# Shaping a nanobody against a stress-response A/B barrel protein

Our target is a stress-response A/B barrel domain-containing protein from Dikarya: MTIVHIVLFEFKPTVGLATIQDVCSRMLNLRTQCIHPTSQKPYIRASSGGRDNSPEGQQGGFSHGFVVEFENEDDRKYYLEKDPAHLSFVKSLDGIMQRARIVDYEPGVF

Our starting nanobody is: QVQLQESGGGLVQAGGSLRLSCTTSGFIFSRFTMSWFRQAPGEEREFVGAISSIGGNTYYADSVKGRFTISRDNAKNTFYLQMNSLKTEDTAVYYCAAGLFRNTDADGYDYWGQGTQVTVSS

Co-folded model of the target and the binder:
């Protein structure tokens, strides 16, 4: 069952635009770099993201959002717990990221 | 529900040692950066130290560096603060906090314990 993984980022105020753009590029590149150990193929079904441009003023300090899709819970579990590309990316955010907010869902399950 | 519970606080003489524990439930502990903060009456919460989720790197405020040691046991979902060479200035309520990233700012942490009192007497 498809899993939608939503990530919102708030960068530390000392972080400049070049670093923000680099982080965003690396986040999107995970789709090609995250390889399933059994199939030896990329397993992220879809990925997109961008800078907030909402006029509603409800961002809560988050400036960037990303949506990542997995085909199933097992792929999400591998991504979160084992995938070396993802884990290396997360480690690299230390000292750069202020907060993240994460919400996951199965489409149509309320 | 996410829960963080501190224990091990108490009264200790200056120069003494104390070990705080933070037990956690309701989240995947190994994916969180864990931090200790402290707060004396009438003051803001002060960063004490943190241990990153990945790589296990530790970070300390200058005021405690060399005296305090942070560690975690992911198998037990438990986070520790070993405090040595305690000074009267270390007297505070000590809080366990969890967030995805290392921050010295309290606003960067999503979950907080209730706190445990540490009192260092001369």
């Amino acid at each position: 069952m498809t899993i939608v993984h939503i990530v919102l980022f708030e960068f530390k105020p000392t972080v400049g635009l070049a670093t923000i753009q680099d982080v965003c590029s690396r986040m999107l590149n995970l789709r090609t770099q995250c390889i399933h150990p059994t199939s030896q193929k990329p397993y992220i079904r879809a990925s997109s993201g961008g800078r907030d441009n909402s006029p509603e003023g409800q961002q809560g300090g988050f400036s960037h959002g990303f949506v990542v899709e997995f085909e199933n819970e097992d792929d999400r579990k591998y991504y979160l717990e084992k995938d070396p590309a993802h884990l290396s990316f997360v480690k690299s955010l230390d000292g750069i990221m202020q907060r993240a907010r994460i919400v996951d869902y199965e489409p149509g399950v309320f | 529900q996410v829960q963080l519970q501190e224990s091990g606080g108490g009264l200790v003489q200056a120069g003494g040692s104390l070990r705080l524990s933070c037990t956690t439930s309701g989240f995947i502990f190994s994916r969180f950066t864990m931090s200790w903060f402290r707060q004396a009456p009438g003051e803001e919460r002060e960063f004490v130290g943190a241990i990153s989720s990945i790589g296990g790197n530790t970070y300390y405020a200058d005021s405690v560096k060399g005296r305090f040691t942070i560690s975690r046991d992911n198998a037990k979902n438990t986070f520790y603060l070993q405090m040595n060479s305690l000074k009267t200035e270390d007297t505070a309520v000590y809080y366990c906090a969890a967030g995805l990233f290392r921050n010295t700012d309290a606003d960067g942490y999503d979950y907080w314990g209730q706190g445990t009192q540490v009192t260092v007497s001369s």

On the target, the site spans a helical patch including Leu80, Val90 and Lys91, a strand from Gln98 to Ile102, and the loop residues Lys12 and Asp94. Numbering is sequential along each chain, without an antibody scheme.

All structures and binding outcomes here come from a model, not from measurement. Each trial mutates the parent sequence, our best nanobody so far.

## Trial 1: Arg31 to Lys, Leu100 to Asp, Arg102 to Gln, Asp110 to Glu

In CDR1, Arg31 rests on target Leu80. In CDR3, Leu100 meets target Ala100, while Arg102 and Asp110 form salt bridges with target Asp94 and Arg101, respectively. The variant is predicted to bind more weakly. It cannot be placed reliably, but losing Arg102's charge may contribute.

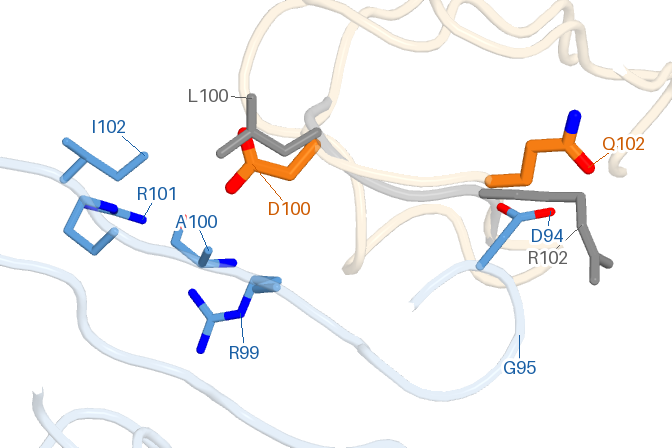
Arg102 to Gln and Leu100 to Asp on the parent's pose, with old side chains gray, new ones orange and target residues, including Asp94 and Ala100, blue. These views use one predicted model apiece and draw its polar contacts as dashes; the text counts only contacts that most of the models share.

## Trial 2: Ile54 to Val, Asp105 to Glu, Asp107 to Tyr, Gly108 to Trp

Ile54, in CDR2, lies against target Leu87, Val90 and Lys91; the other three only graze the strand. We get a predicted gain and keep all four mutations. Val54 retains target Val90 and Lys91, Glu105 and Tyr107 make no lasting contact, and Trp108 covers target Glu10, Gln98 and Arg99. Its broad ring plausibly helps, though its effect is not isolated.

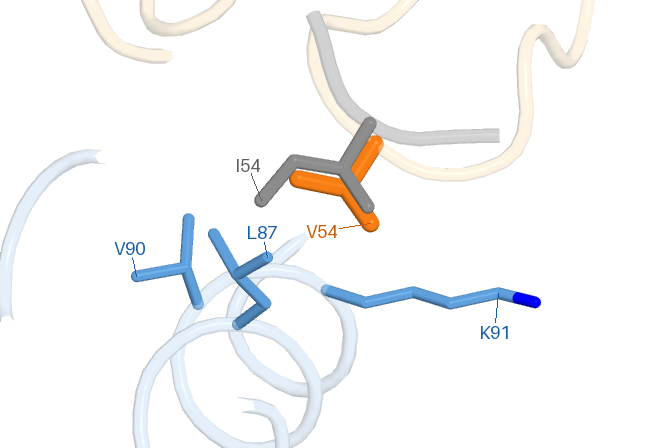
Ile54 to Val beside target Leu87, Val90 and Lys91.

## Trial 3: Arg31 to Leu, Ser53 to Thr, Leu100 to His, Phe101 to Val

Arg31 hydrogen-bonds to target Leu80's backbone, Ser53 brushes target Val90, and Leu100 meets target Ala100. Phe101 nestles among target Leu93, Met97, Arg99 and Ala100. The predicted loss is large. No dependable pose emerges; perhaps valine underfills that mostly hydrophobic patch.

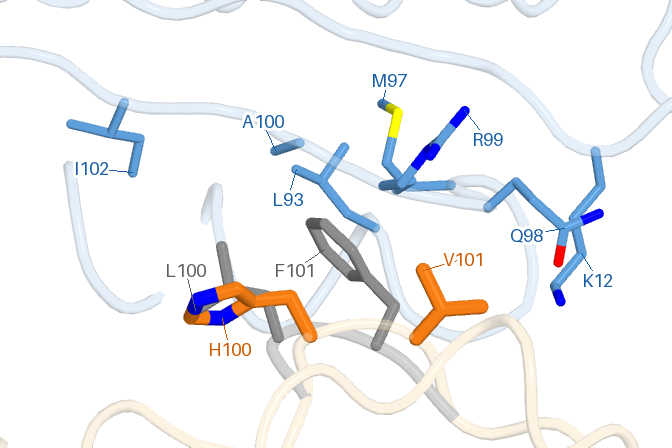
Phe101 to Val and Leu100 to His on the parent's pose, near target Leu93, Met97 and Ala100.

## Trial 4: Ser53 to Gly, Val54 to Ile, Tyr107 to Asp, Trp108 to Gly

Ser53 and Val54 sit by target Val90, Tyr107 has no stable partner, and Trp108 covers the strand. These mutations are predicted to weaken binding. The new contacts are uncertain, but removing the tryptophan ring is a likely cost.

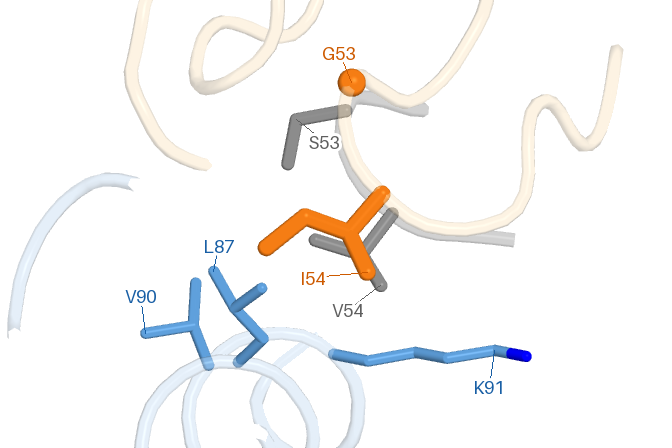
Val54 to Ile and Ser53 to Gly near target Leu87, Val90 and Lys91.

## Trial 5: Ser52 to Tyr

Ser52, in CDR2, only skims target Asp94. With tyrosine there, the nanobody is predicted to bind much more weakly. Without a trustworthy pose, we can only suspect that the ring lacks room in this parent sequence.

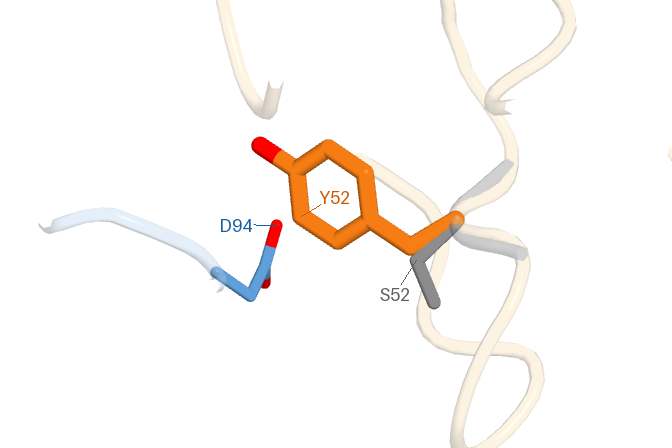
Ser52 to Tyr on the parent's pose, near target Asp94.

## Trial 6: Arg31 to Leu, Ser53 to Gly, Arg102 to Thr

Arg31 bonds to target Leu80's backbone, Ser53 brushes target Val90, and Arg102 pairs with target Asp94 while its backbone bonds to target Lys12. This combination is predicted to bind more tightly and becomes the parent sequence. Leu31 rests on target Leu80, Gly53 loses contact, and Thr102 keeps the Lys12 bond while hydrogen-bonding to target Asp94. A small hydroxyl side chain can apparently replace the salt bridge.

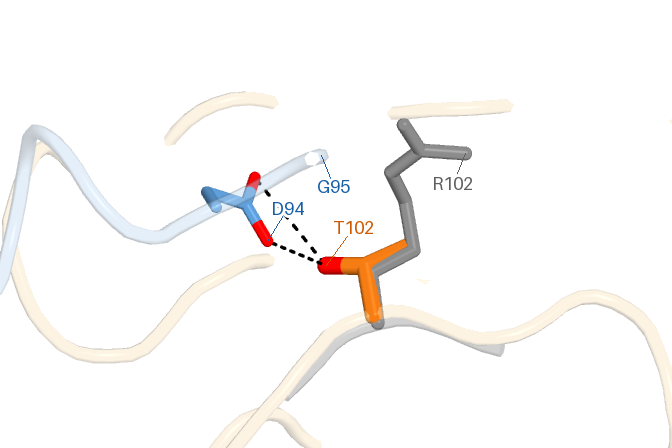
Arg102 to Thr beside target Asp94 and Gly95.

## Trial 7: Ser52 to Tyr

Ser52 still only skims target Asp94. This time tyrosine brings a predicted gain, and we keep it. Tyr52 hydrogen-bonds to target Val90's backbone and lies against target Lys91 and Asp94; binder Asn57 also gains a bond to Asp94. Neighbouring Gly53 may make room for the ring, although any of trial 6's mutations could explain the reversal.

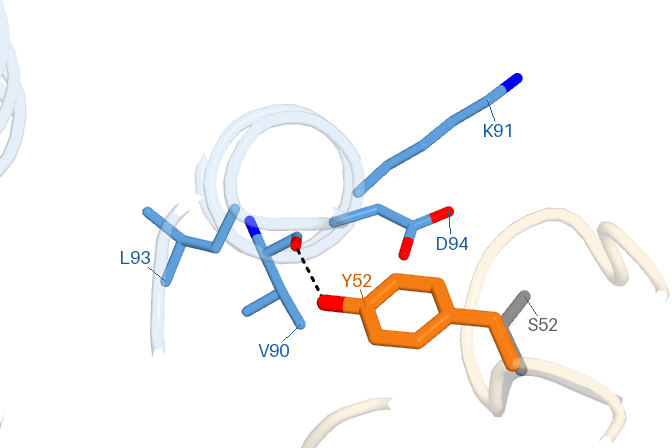
Ser52 to Tyr beside target Val90, Lys91 and Asp94.

## Trial 8: Phe101 to Trp, Thr102 to Tyr, Asn103 to Ser, Asp110 to Glu

Phe101 occupies the hydrophobic patch, Thr102 and Asn103 bond to target Lys12, and Asp110 pairs with target Arg101. A large predicted loss follows. The pose is unresolved, but the bulkier rings may crowd CDR3.

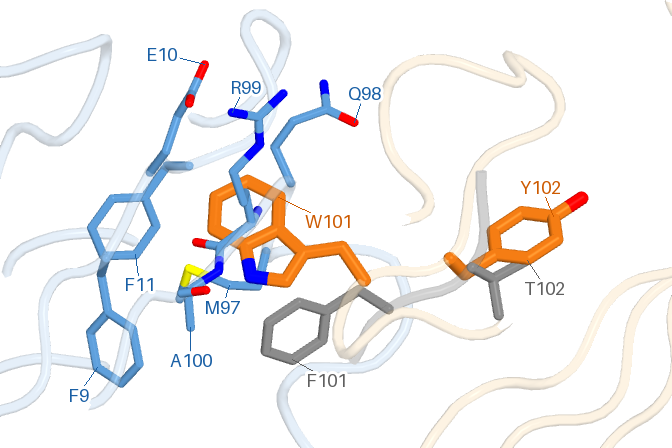
Phe101 to Trp and Thr102 to Tyr on the parent's pose, near target Phe11, Met97 and Ala100.

## Trial 9: Leu31 to Arg, Tyr52 to Ser, Tyr107 to Asp, Trp108 to Ala

Leu31 and Tyr52 contact the helical patch, Tyr107 grazes target Arg99, and Trp108 covers the strand. The variant is predicted to bind far more weakly. Arg31 regains its bond to target Leu80, but Ser52 and Ala108 hardly reach the target. Lost aromatic packing probably outweighs the new bonds.

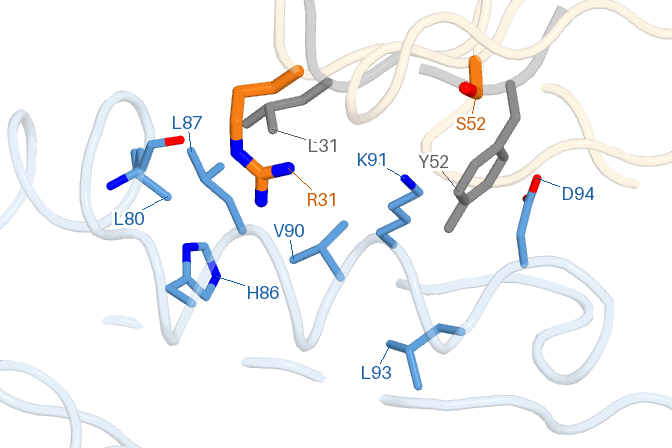
Leu31 to Arg and Tyr52 to Ser near target Leu80, Val90 and Asp94.

## Trial 10: Val54 to Leu, Thr102 to Pro, Trp108 to Gly

Val54 sits on the helical patch, Thr102's backbone bonds to target Lys12, and Trp108 lies along the strand. We see a large predicted loss. Leu54 keeps the same partners, but Pro102 loses that bond and Gly108 the packing. New bonds from Tyr107 to target Glu10 and Arg99 seemingly cannot compensate.

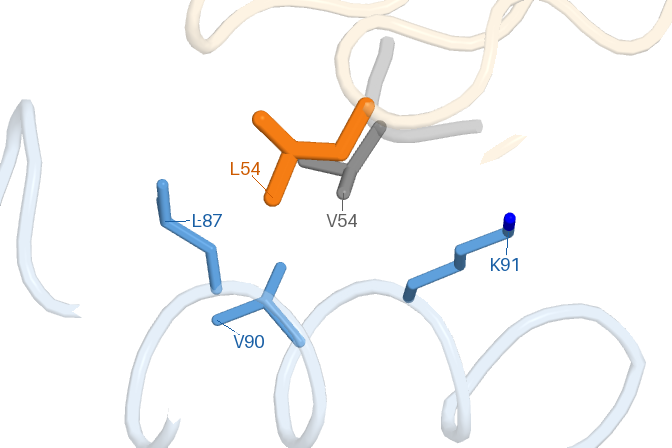
Val54 to Leu beside target Leu87, Val90 and Lys91.

## Trial 11: Phe101 to Val

Phe101 contacts target Leu93, Met97, Arg99 and Ala100. This mutation alone is predicted to weaken binding greatly. No reliable pose remains, and valine is probably too short to span the patch.

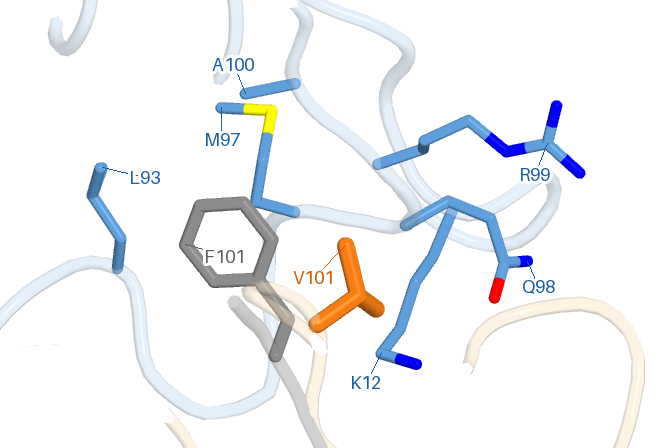
Phe101 to Val on the parent's pose, near target Leu93, Met97 and Ala100.

## Trial 12: Tyr107 to Gln

Tyr107 makes only glancing contact with target Arg99. Glutamine is predicted to strengthen binding and carries forward. Gln107 finds no steady partner, while Leu100 loses target Ala100 and Trp108 loses target Glu10. The contacts do not explain this result.

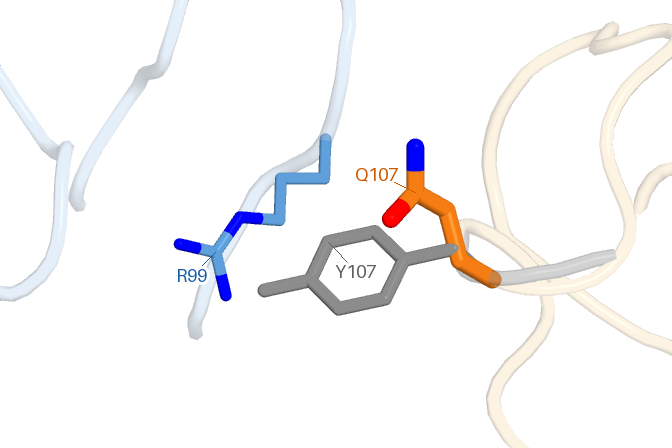
Tyr107 to Gln near target Arg99.

## Trial 13: Tyr52 to Phe, Asn57 to Ser, Tyr59 to Asn, Asn103 to Trp

Each old residue hydrogen-bonds to the target: Tyr52 with Val90, Asn57 and Tyr59 with Asp94, and Asn103 with Lys12 and Gln98. Replacing them gives a large predicted loss. Phe52 still packs and Trp103 lies on the strand, but the CDR2 bonds and those to Lys12 disappear, suggesting that this polar network matters.

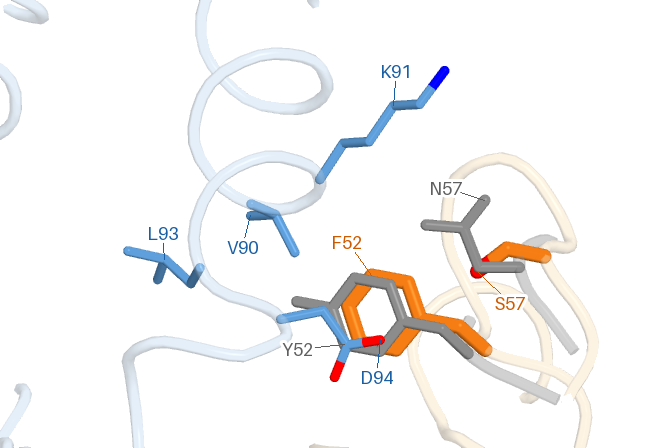
Tyr52 to Phe and Asn57 to Ser near target Val90 and Asp94.

## Trial 14: Tyr52 to Leu, Tyr59 to Lys, Thr102 to Lys

All three old residues contact target Asp94. The mutant is predicted to bind much more weakly. Lys102 forms a salt bridge with that aspartate, but Leu52 loses target Val90 and Lys91, and Lys59 finds no partner. Opposite charge seems a poor substitute for well-placed hydrogen bonds.

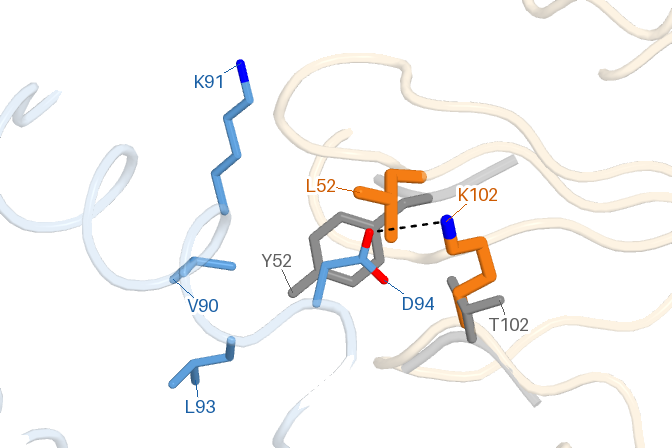
Tyr52 to Leu and Thr102 to Lys near target Lys91 and Asp94.

## Trial 15: Leu31 to Arg, Tyr52 to Ser, Thr102 to Arg, Trp108 to Gly

Leu31 and Tyr52 meet the helical patch, Thr102 bonds to target Lys12 and Asp94, and Trp108 covers the strand. Restoring the starting residues is predicted to weaken binding sharply. Arg102 recovers its salt bridge, but the others make only faint contact, so lost packing is a likely cause.

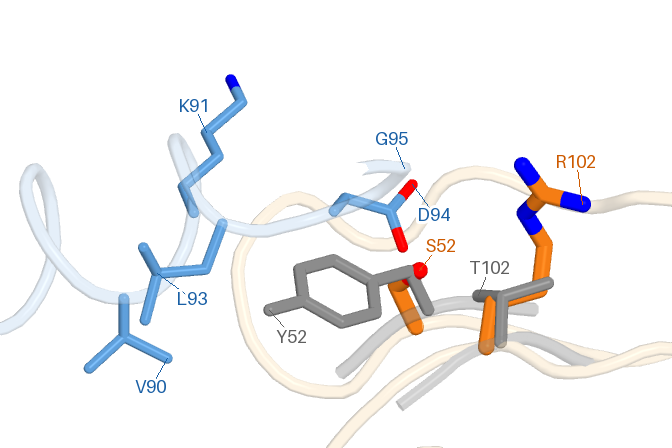
Thr102 to Arg and Tyr52 to Ser near target Val90 and Asp94.

## Trial 16: Tyr52 to Ser

Tyr52 bonds to target Val90 and leans on target Lys91 and Asp94. Its replacement alone produces a large predicted loss. Ser52 scarcely reaches Asp94, and binder Asn57 loses its bond there and Tyr59 its packing. The ring may therefore also organise its neighbours.

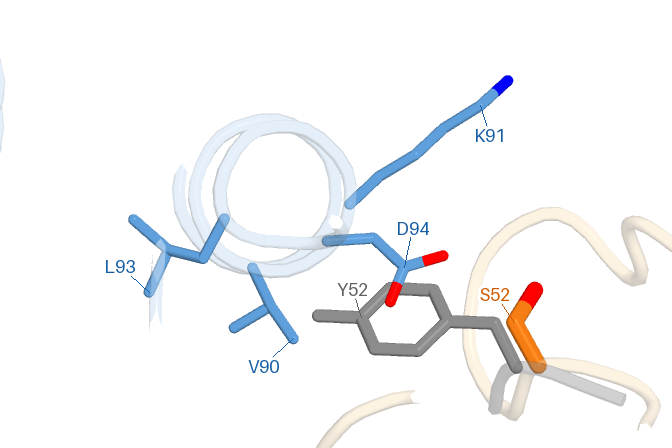
Tyr52 to Ser beside target Val90, Lys91 and Asp94.

## Trial 17: Asp110 to Tyr

Asp110 forms a salt bridge with target Arg101. The tyrosine variant is predicted to bind far more weakly. Its placement is uncertain, but a neutral ring presumably cannot replace the charge pair.

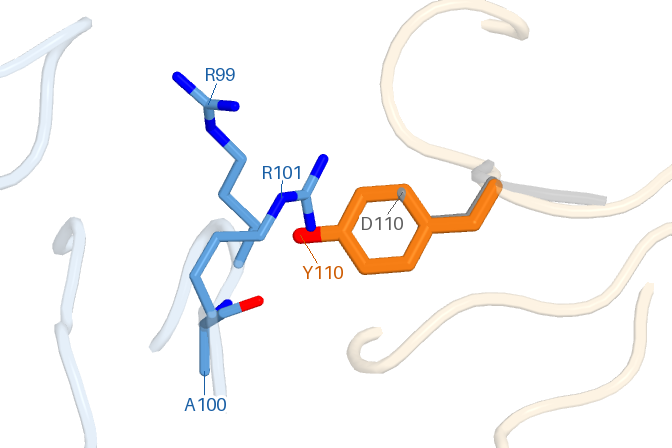
Asp110 to Tyr on the parent's pose, near target Arg99 and Arg101.

## What this target wants

The best design comes from trial 12 and is predicted to bind far more tightly than the start: QVQLQESGGGLVQAGGSLRLSCTTSGFIFSLFTMSWFRQAPGEEREFVGAIYGVGGNTYYADSVKGRFTISRDNAKNTFYLQMNSLKTEDTAVYYCAAGLFTNTEAQWYDYWGQGTQVTVSS

It carries the new residues Leu31, Tyr52, Gly53, Val54, Thr102, Glu105, Gln107 and Trp108.

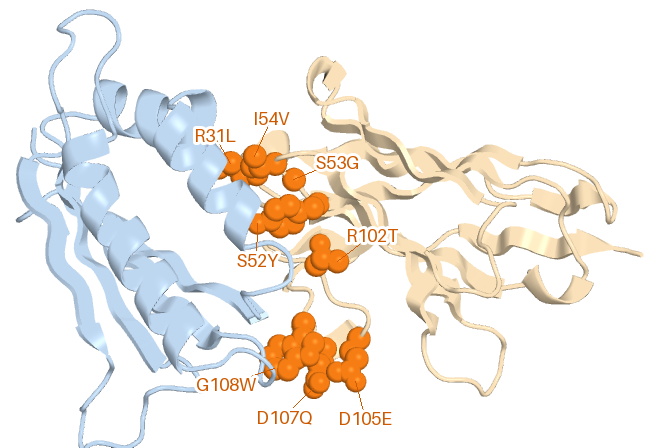
The final complex, with target pale blue, binder pale orange and mutated side chains as orange spheres.

The predictions favor aromatic side chains at three binder positions: Phe101 against target Leu93 and Met97, Trp108 over target Gln98 and Arg99, and Tyr52 bonding to target Val90's backbone. That tyrosine is favored only once Leu31, Gly53 and Thr102 are present, so a rejected mutation can deserve another try.

They also favor neutral hydrogen-bond donors at binder positions 57, 59 and 102 around target Asp94, Asn103 reaching target Lys12 and Gln98, aliphatic Leu31 and Val54 on the helical patch, and acidic Asp110 facing target Arg101.

They argue against shrinking the aromatic residues, removing Asp110's charge, or trading the hydrogen-bond network for lysines. Among the binder's contact positions, the evidence is clearest for 52, 101 and 110; the others are mutated only in groups.